# Mutating a minibinder against phosphoribosylglycinamide formyltransferase

The target was phosphoribosylglycinamide formyltransferase from an Alphaproteobacteria bacterium.

Target sequence: MNYNIGVLISGDGSNLNAIINNGINVKFVVSNNQNARGLLIAKKNNIPVYTFKNLLILEEEVSKLILHYNTELLVLAGFMKILSRKFIHSLPHNSIINLHPSLLPAFQGKNAIIQALDYGVKYTGITIHYVDEGIDTGMIIDQKILSINKDDTYNTLQARIKIIEHNLYPLTIKRLLDKKRN

Starting binder: QLLEVRMFKTAADAKAFARSLGPDLTAFIEATAGPDDDFGGTFGADEDYDDDDDDAGRVFVVFVYPAKQ

The two are predicted to dock like this:
């Protein structure tokens, strides 16, 4: 049985690409940014794309898409806008997941990779969590730790984080969808 | 399934590696982004990437998957 998801993006869609290449059924992709390069990834894979600059309109249209496609999970993949409380509460509990490039609760918010480097922590990682009304505050689903090497730069650390994201996010999505079927 | 990952300092080396893969494999190359933007570039081995605009210190990551079944 094919599980289906909707994906929200704001940028290049590297995690969207990983999700698609792991055989996950992506029914639609929505962006707040008509220039998001991840929309090209979706188009190349024959996935319907939609863009809405206004967040309230985006949320209304995503709600329609969820109903139209019987979407099981809404996946944030580099989506840079804060979803409204009204939208989140209009969906079934645990319907929306996000991936954050830190070991939450450490380094919440923007630029988590830079925050970790500047603070000088020896370990960082990624966190996959449900989206609630706070920023990076929802229930944690999974985490993966990553050592920060002495000679890491922003670019080398970003690359190493991308690698663990591309492994963990698709695996977690599959696991969550399998649970919904039980 | 992700089968292999490699990092390169140049787009040219990443492309050469991706082109060396057999027909049962497909590869995607991702360039790291700057700090003000969590975007990077995703491109295939045969796509043009403008090496003249490379920032010092960019990393090119090649992700290898099975070819489409």
């Amino acid at each position: 049985m094919n599980y289906n998801i909707g994906v929200l993006i704001s940028g290049d869609g590297s995690n969207l690409n990983a999700i698609i290449n792991n055989g996950i059924n992506v029914k639609f992709v929505v962006s707040n940014n008509q220039n998001a390069r991840g929309l090209l990834i979706a188009k190349k894979n024959n996935i319907p794309v939609y863009t809405f600059k206004n967040l309230l309109i985006l949320e209304e249209e995503v709600s329609k898409l969820i109903l139209h496609y019987n979407t099981e999970l809404l996946v944030l993949a580099g989506f840079m806008k804060i979803l409204s409380r009204k939208f989140i509460h209009s969906l079934p509990h645990n319907s929306i997941i996000n991936l954050h490039p830190s070991l939450l609760p450490a380094f919440q918010g923007k630029n988590a990779i830079i925050q970790a480097l500047d603070y000088g922590v020896k370990y960082t990682g990624i966190t996959i969590h449900y989206v609630d009304e706070g920023i990076d505050t929802g229930m944690i689903i999974d985490q993966k730790i990553l050592s920060i090497n002495k000679d890491d730069t922003y670019n080398t650390l970003q690359a190493r984080i991308k690698i663990i994201e591309h492994n963990l996010y698709p695996l977690t999505i599959k696991r969550l969808l399998d649970k919904k079927r039980n | 399934q992700l089968l292999e990952v490699r990092m390169f300092k140049t787009a040219a080396d990443a492309k050469a590696f991706a082109r060396s893969l057999g027909p049962d494999l497909t590869a995607f190359i991702e360039a790291t982004a700057g700090p003000d933007d969590d975007f990077g570039g995703t491109f295939g081995a045969d796509e043009d990437y403008d090496d003249d605009d490379d920032d010092a210190g960019r990393v090119f990551v090649v992700f290898v998957y099975p070819a489409k079944q």

All structures and effects on binding described here were computational predictions, and none was measured.

1. The first mutant had histidine in place of Gly40, in a binder loop, and was predicted to bind about as tightly as the starting design. Glycine's backbone had hydrogen bonded to target Asp12, whereas histidine only grazed Asp12 and Arg37. That bond was apparently dispensable, and the starting design remained the current lead.

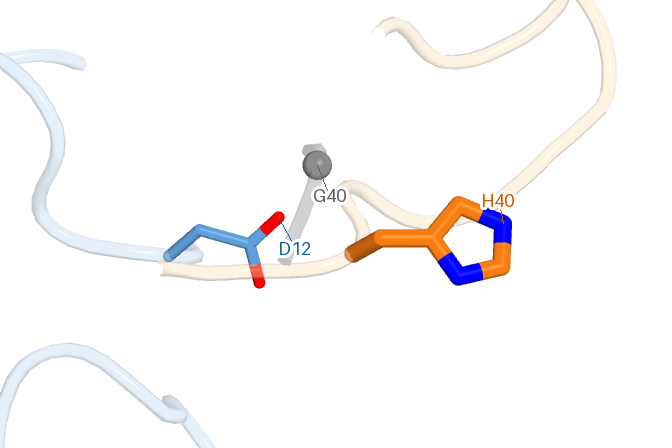
Histidine in place of Gly40 near target Asp12, with the old residue gray, the new orange and the target's blue. The close-ups each come from a single predicted structure, whose polar contacts are dashed; a bond that most other predictions lack is treated as absent in the text.

2. With tryptophan in place of Glu30, on the second strand, the modelled interaction was strengthened. Glutamate had touched target Ser14 and formed a salt bridge with Lys162. Tryptophan lay against both, reached Gln158 and Ala159, and hydrogen bonded to Asp12. The broad indole probably buried enough surface to outweigh the lost charge pair. This became the current lead.

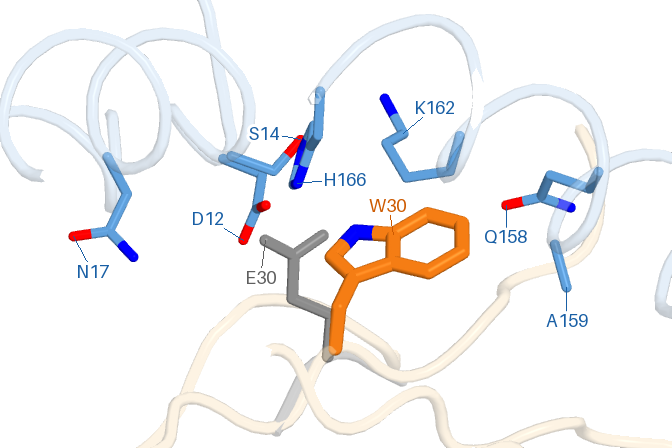
Tryptophan in place of Glu30, with target Asp12, Ser14, Gln158, Ala159 and Lys162.

3. Glutamate in place of Asp50 together with asparagine in place of Asp54 was beneficial for predicted binding. Neither loop position held a steady target contact before or after. Elsewhere, binder Phe39 settled against target Ser10, Gly11 and Gly78, while binder Pro35 drew back from Ile114 and Tyr154. The benefit may have been indirect and could not be assigned to either mutation alone. Both were carried forward.

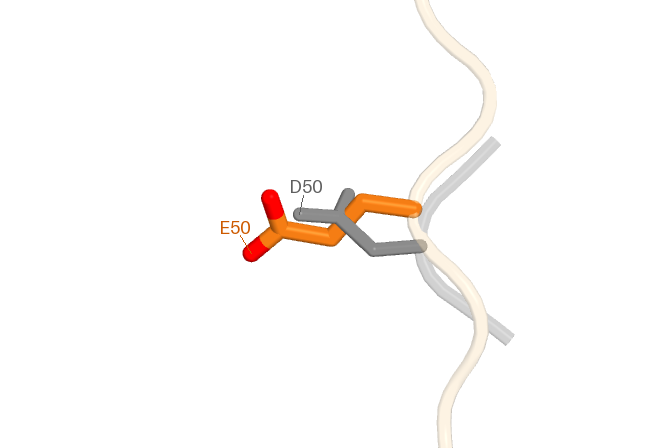
Glutamate in place of Asp50, with no target residue near enough to draw.

4. Tyrosine in place of Val59, in a loop, gave a far looser predicted binder than the current lead. Valine had rested on Asn155, Thr156 and Ala159 of a target helix, and tyrosine kept only Thr156. Binder Thr32 and Val61 also lost Ala159, suggesting that the large ring propped the surfaces apart.

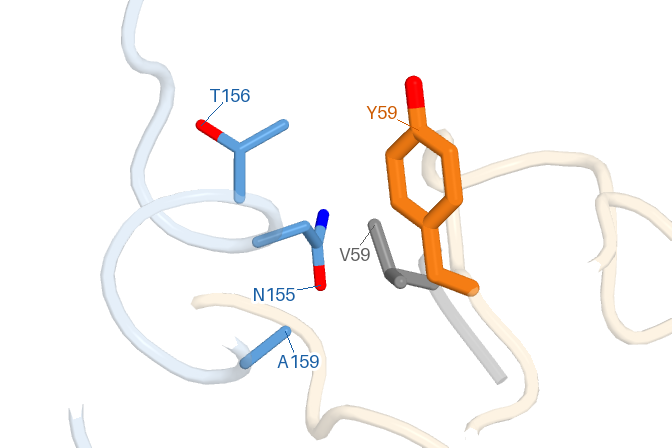
Tyrosine in place of Val59, with target Asn155, Thr156 and Ala159.

5. In the mutant with tyrosine in place of Phe39, the computed interaction was weakened. This loop phenylalanine had nestled against target Ser10, Gly11, Gly78 and Met80, but tyrosine found no steady contact. Binder Thr42 and Glu47 also lost polar links to the target. The added hydroxyl probably suited this niche poorly.

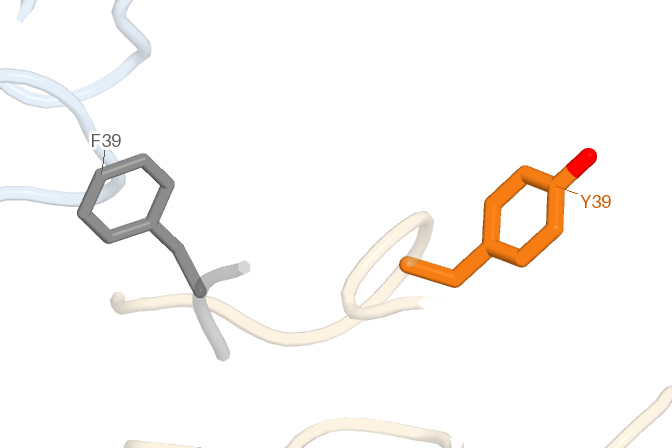
Tyrosine in place of Phe39, with the earlier binder superimposed on the new pose and no target residue near enough to draw.

6. Phenylalanine in place of Gly57, in a loop, was highly detrimental to predicted binding. The backbone hydrogen bond to target Asn155 survived, so the local contact did not explain the drop. Contacts with target Gly78, Asp12 and Arg37 were lost elsewhere, perhaps because the loop needed glycine's flexibility or small size to seat the binder.

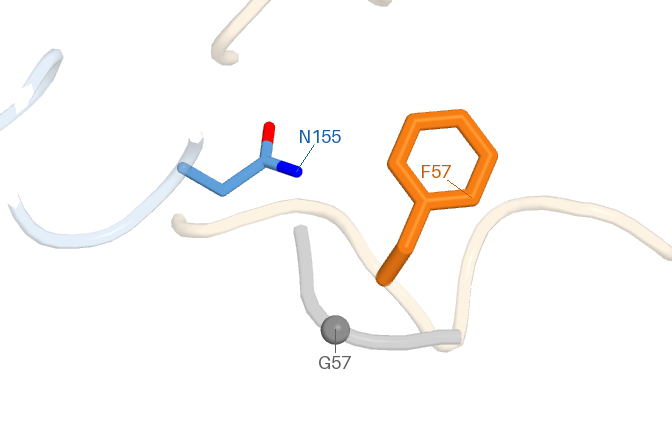
Phenylalanine in place of Gly57, with target Asn155.

7. Leucine in place of Phe28, on the second strand, gave a binder expected to hold about as tightly as the current lead. Leucine kept the ring's contact with target Asn17 and added Ser14 and Ile41, while other contacts came and went. An aromatic ring seemed unnecessary here, but the mutation was not kept.

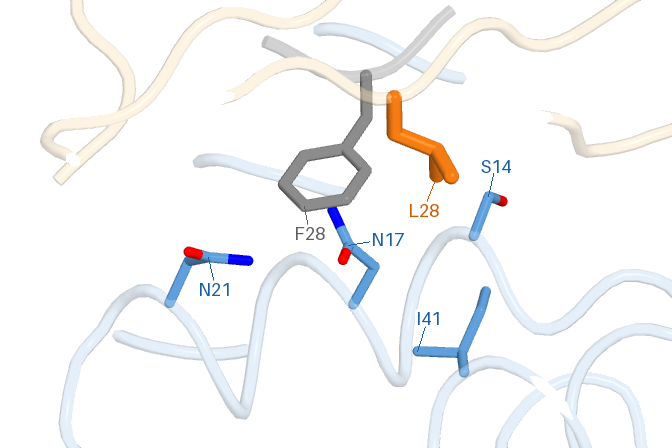
Leucine in place of Phe28, with target Ser14, Asn17, Asn21 and Ile41.

8. With phenylalanine in place of Val59, the modelled interaction was greatly weakened. The ring retained target Asn155 and Thr156 but, like tyrosine, lost Ala159. Since both aromatics fared badly, bulk was a likelier cause than tyrosine's hydroxyl.

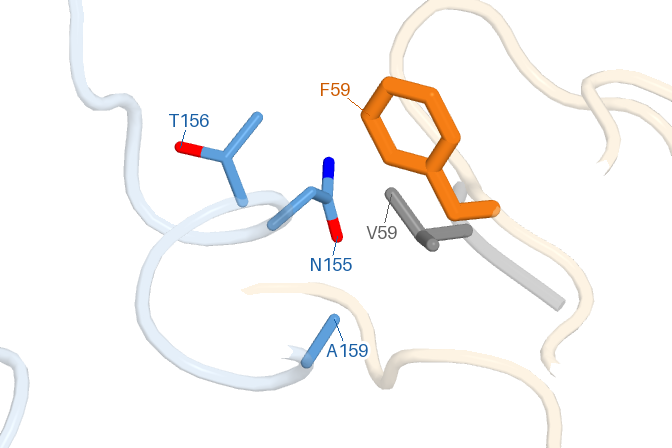
Phenylalanine in place of Val59, with target Asn155, Thr156 and Ala159.

9. Aspartate in place of Met7, on the first strand, with asparagine in place of loop residue Arg58, was severely detrimental to predicted binding. Methionine had covered target Ala159, while arginine had only brushed Asn155. The mutant could not be placed reliably, leaving its contacts unknown. Putting a charge against a nonpolar patch was a plausible cause, though neither mutation was tested alone.

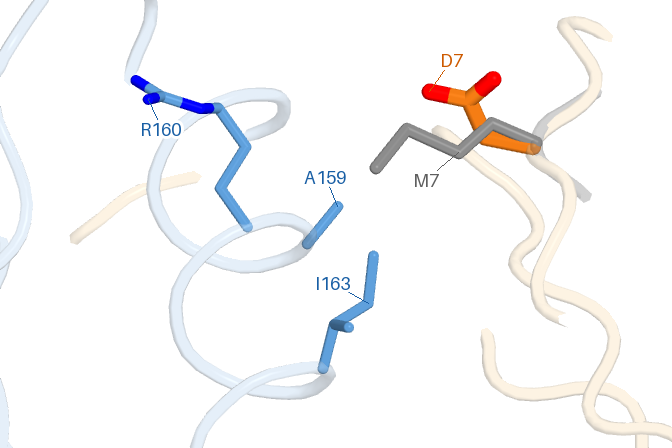
Aspartate in place of Met7, superimposed on the earlier pose, with target Ala159, Arg160 and Ile163.

10. Glycine in place of Ala33 and histidine in place of Phe39, both loop mutations, gave a looser predicted binder than the current lead. Glycine kept the backbone hydrogen bond to target Gln158 and added one to Asn155. Histidine left phenylalanine's niche and merely skimmed target Asp12. The smaller, more polar ring looked the likelier culprit, but the pairing left that unproven.

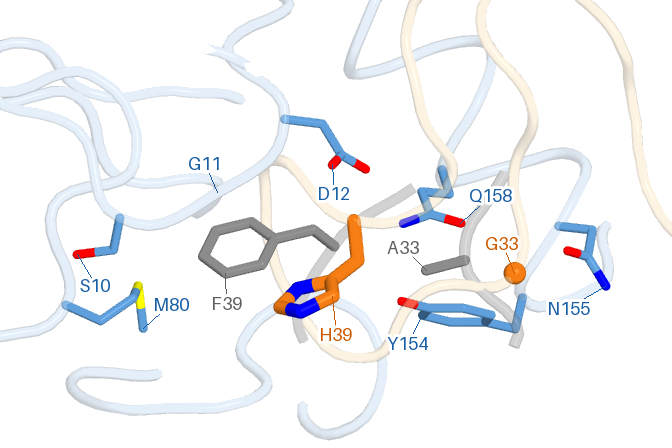
Glycine in place of Ala33 and histidine in place of Phe39, with target Ser10, Gly11, Asp12, Met80, Asn155 and Gln158.

11. With tryptophan in place of Phe43, on the third strand, the computed interaction was weakened. Phenylalanine had hardly reached target Arg37, whereas tryptophan made a backbone hydrogen bond to it and touched Asp12, Ser14, Asn17, Ile41 and His166. However, binder Thr42 lost its bonds to Asp12 and Arg37, and Phe39 lost target Gly78. The new contacts seemingly displaced more useful ones.

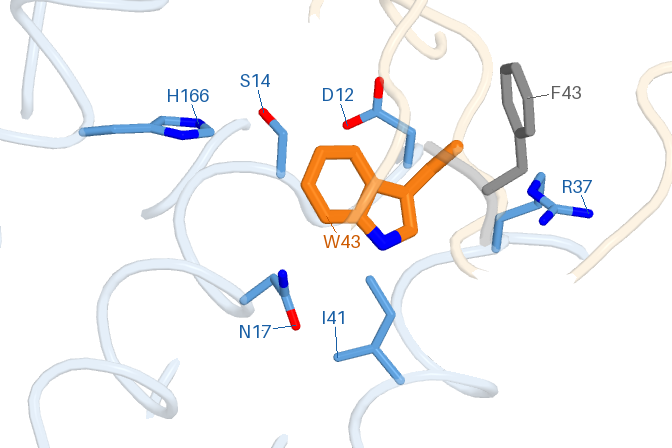
Tryptophan in place of Phe43, with target Asp12, Ser14, Asn17, Arg37, Ile41 and His166.

12. Asparagine in place of Tyr65, on the fourth strand, was detrimental to predicted binding. Both residues leaned on target Asn21, so the contacts gave no clear explanation. The short amide may have covered less surface than the ring.

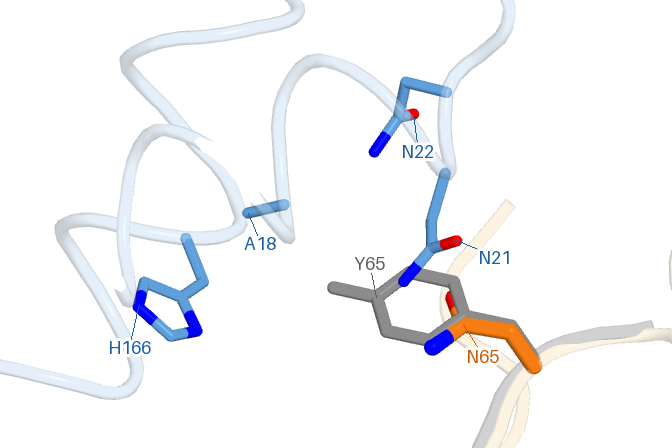
Asparagine in place of Tyr65, with target Ala18, Asn21, Asn22 and His166.

13. Methionine in place of loop residue Thr32 gave a much looser predicted binder than the current lead. Threonine had hydrogen bonded to target Asn155 and fitted against it, Gln158 and Ala159. No dependable arrangement emerged for the mutant, whose longer side chain lacked the hydroxyl and probably had too little room.

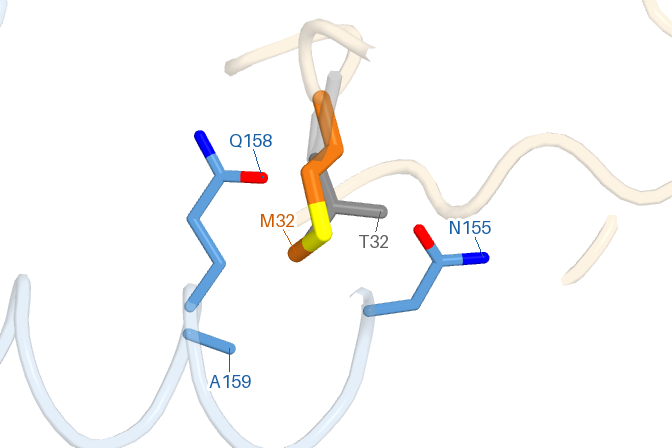
Methionine in place of Thr32, with target Asn155, Gln158 and Ala159.

14. In the mutant with isoleucine in place of Pro35, the modelled interaction was weakened. Proline had only grazed target Tyr154, while isoleucine engaged both Tyr154 and Ile114. Yet binder Phe39, Thr42 and Glu47 each lost a contact, suggesting that proline's shaping of the loop mattered more than extra hydrophobic packing.

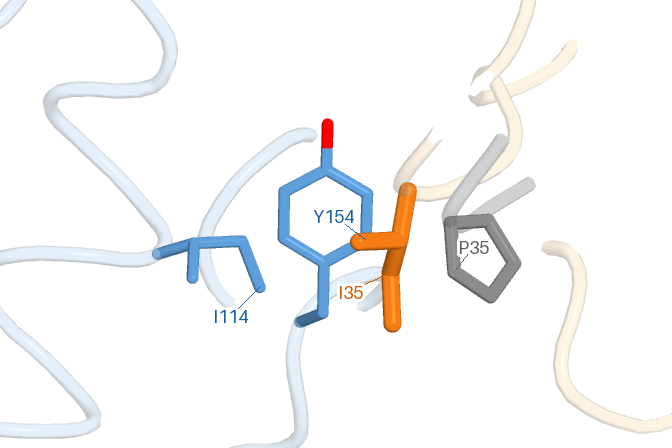
Isoleucine in place of Pro35, with target Ile114 and Tyr154.

15. Isoleucine in place of Gly41, on the third strand, was beneficial for predicted binding. Glycine had brushed target Asp12, and isoleucine touched Asp12 and Arg37 only lightly. Neighbouring binder Thr42 gained a backbone hydrogen bond to Asp12, although Glu47 lost its salt bridge to target Arg37. A beta-branched residue may have steadied the strand. This mutant became the current lead.

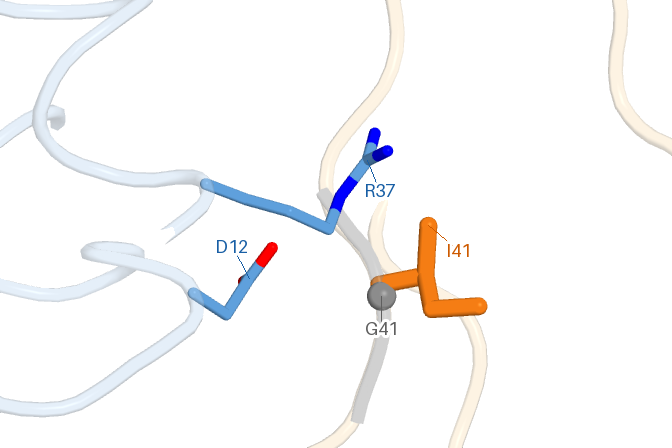
Isoleucine in place of Gly41, with target Asp12 and Arg37.

16. Glutamine in place of Tyr65 gave a binder expected to hold more loosely than the current lead. It stayed against target Asn21 and added a hydrogen bond, while binder Phe28 shifted from Asn21 to target His166. As with asparagine, an amide seemed a poor substitute for the broad ring.

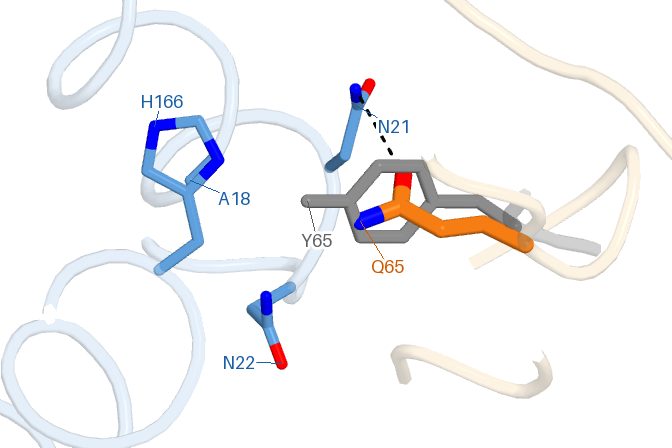
Glutamine in place of Tyr65, with target Ala18, Asn21, Asn22 and His166.

17. With phenylalanine in place of Trp30 and tyrosine in place of Phe39, the computed interaction was weakened. Position 30 kept target Lys162 but traded Gln158 for Ser14. Position 39 kept target Gly11 and Met80 but lost Ser10 and Gly78. Tyrosine had already been unfavorable alone, so the effect of the smaller ring at 30 remained uncertain.

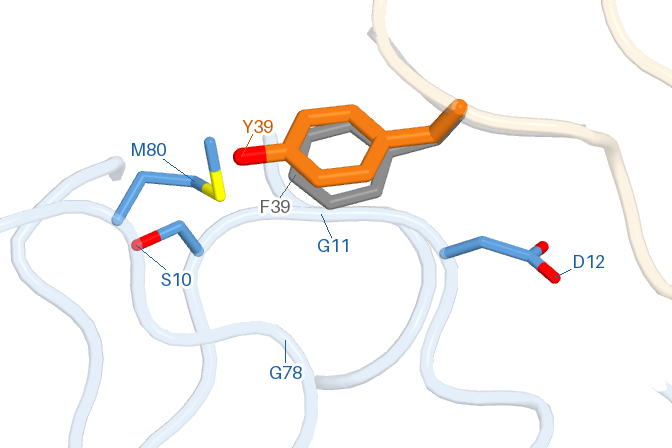
Tyrosine in place of Phe39, with target Ser10, Gly11, Asp12, Gly78 and Met80.

The best design was mutant 15, carrying Trp30, Ile41, Glu50 and Asn54. It was predicted to bind far better than the starting design, with a confidently modelled interface.

Final binder: QLLEVRMFKTAADAKAFARSLGPDLTAFIWATAGPDDDFGITFGADEDYEDDDNDAGRVFVVFVYPAKQ

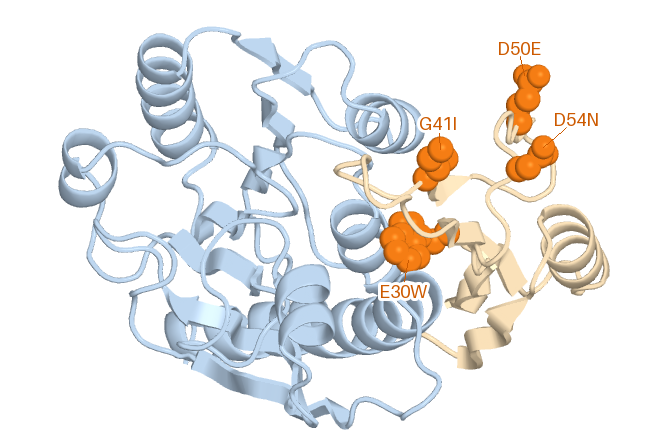
The final complex, with the target pale blue, the binder pale orange and the mutated side chains as orange spheres.

Overall, the predictions favored a close, largely nonpolar fit along the target helix from Asn155 to His166, supplied by binder Val5, Met7, Val59, Val61 and Phe63. There was room for tryptophan at binder position 30, against target Gln158 and Lys162. Near target Asn155, small residues were preferred: the binder's hydrogen-bonding Thr32, Gly57 and compact Val59.

Beyond that helix, the models favored binder Phe39 against target Ser10, Gly11, Gly78 and Met80, Tyr65 against target Asn21, and either phenylalanine or leucine at 28. They also favored isoleucine at binder position 41, beside the hydrogen bonds from Thr42 to target Asp12 and Arg37. Binder Asp38 and Glu47 added salt bridges to target Lys110 and Lys44, respectively.

The predictions argued against bulk at binder positions 32, 57 and 59, more polar rings at 39, amides at 65 and, less certainly, a charge at 7. Extra contacts from positions 35 and 43 did not pay when they came with losses at Phe39 and Thr42.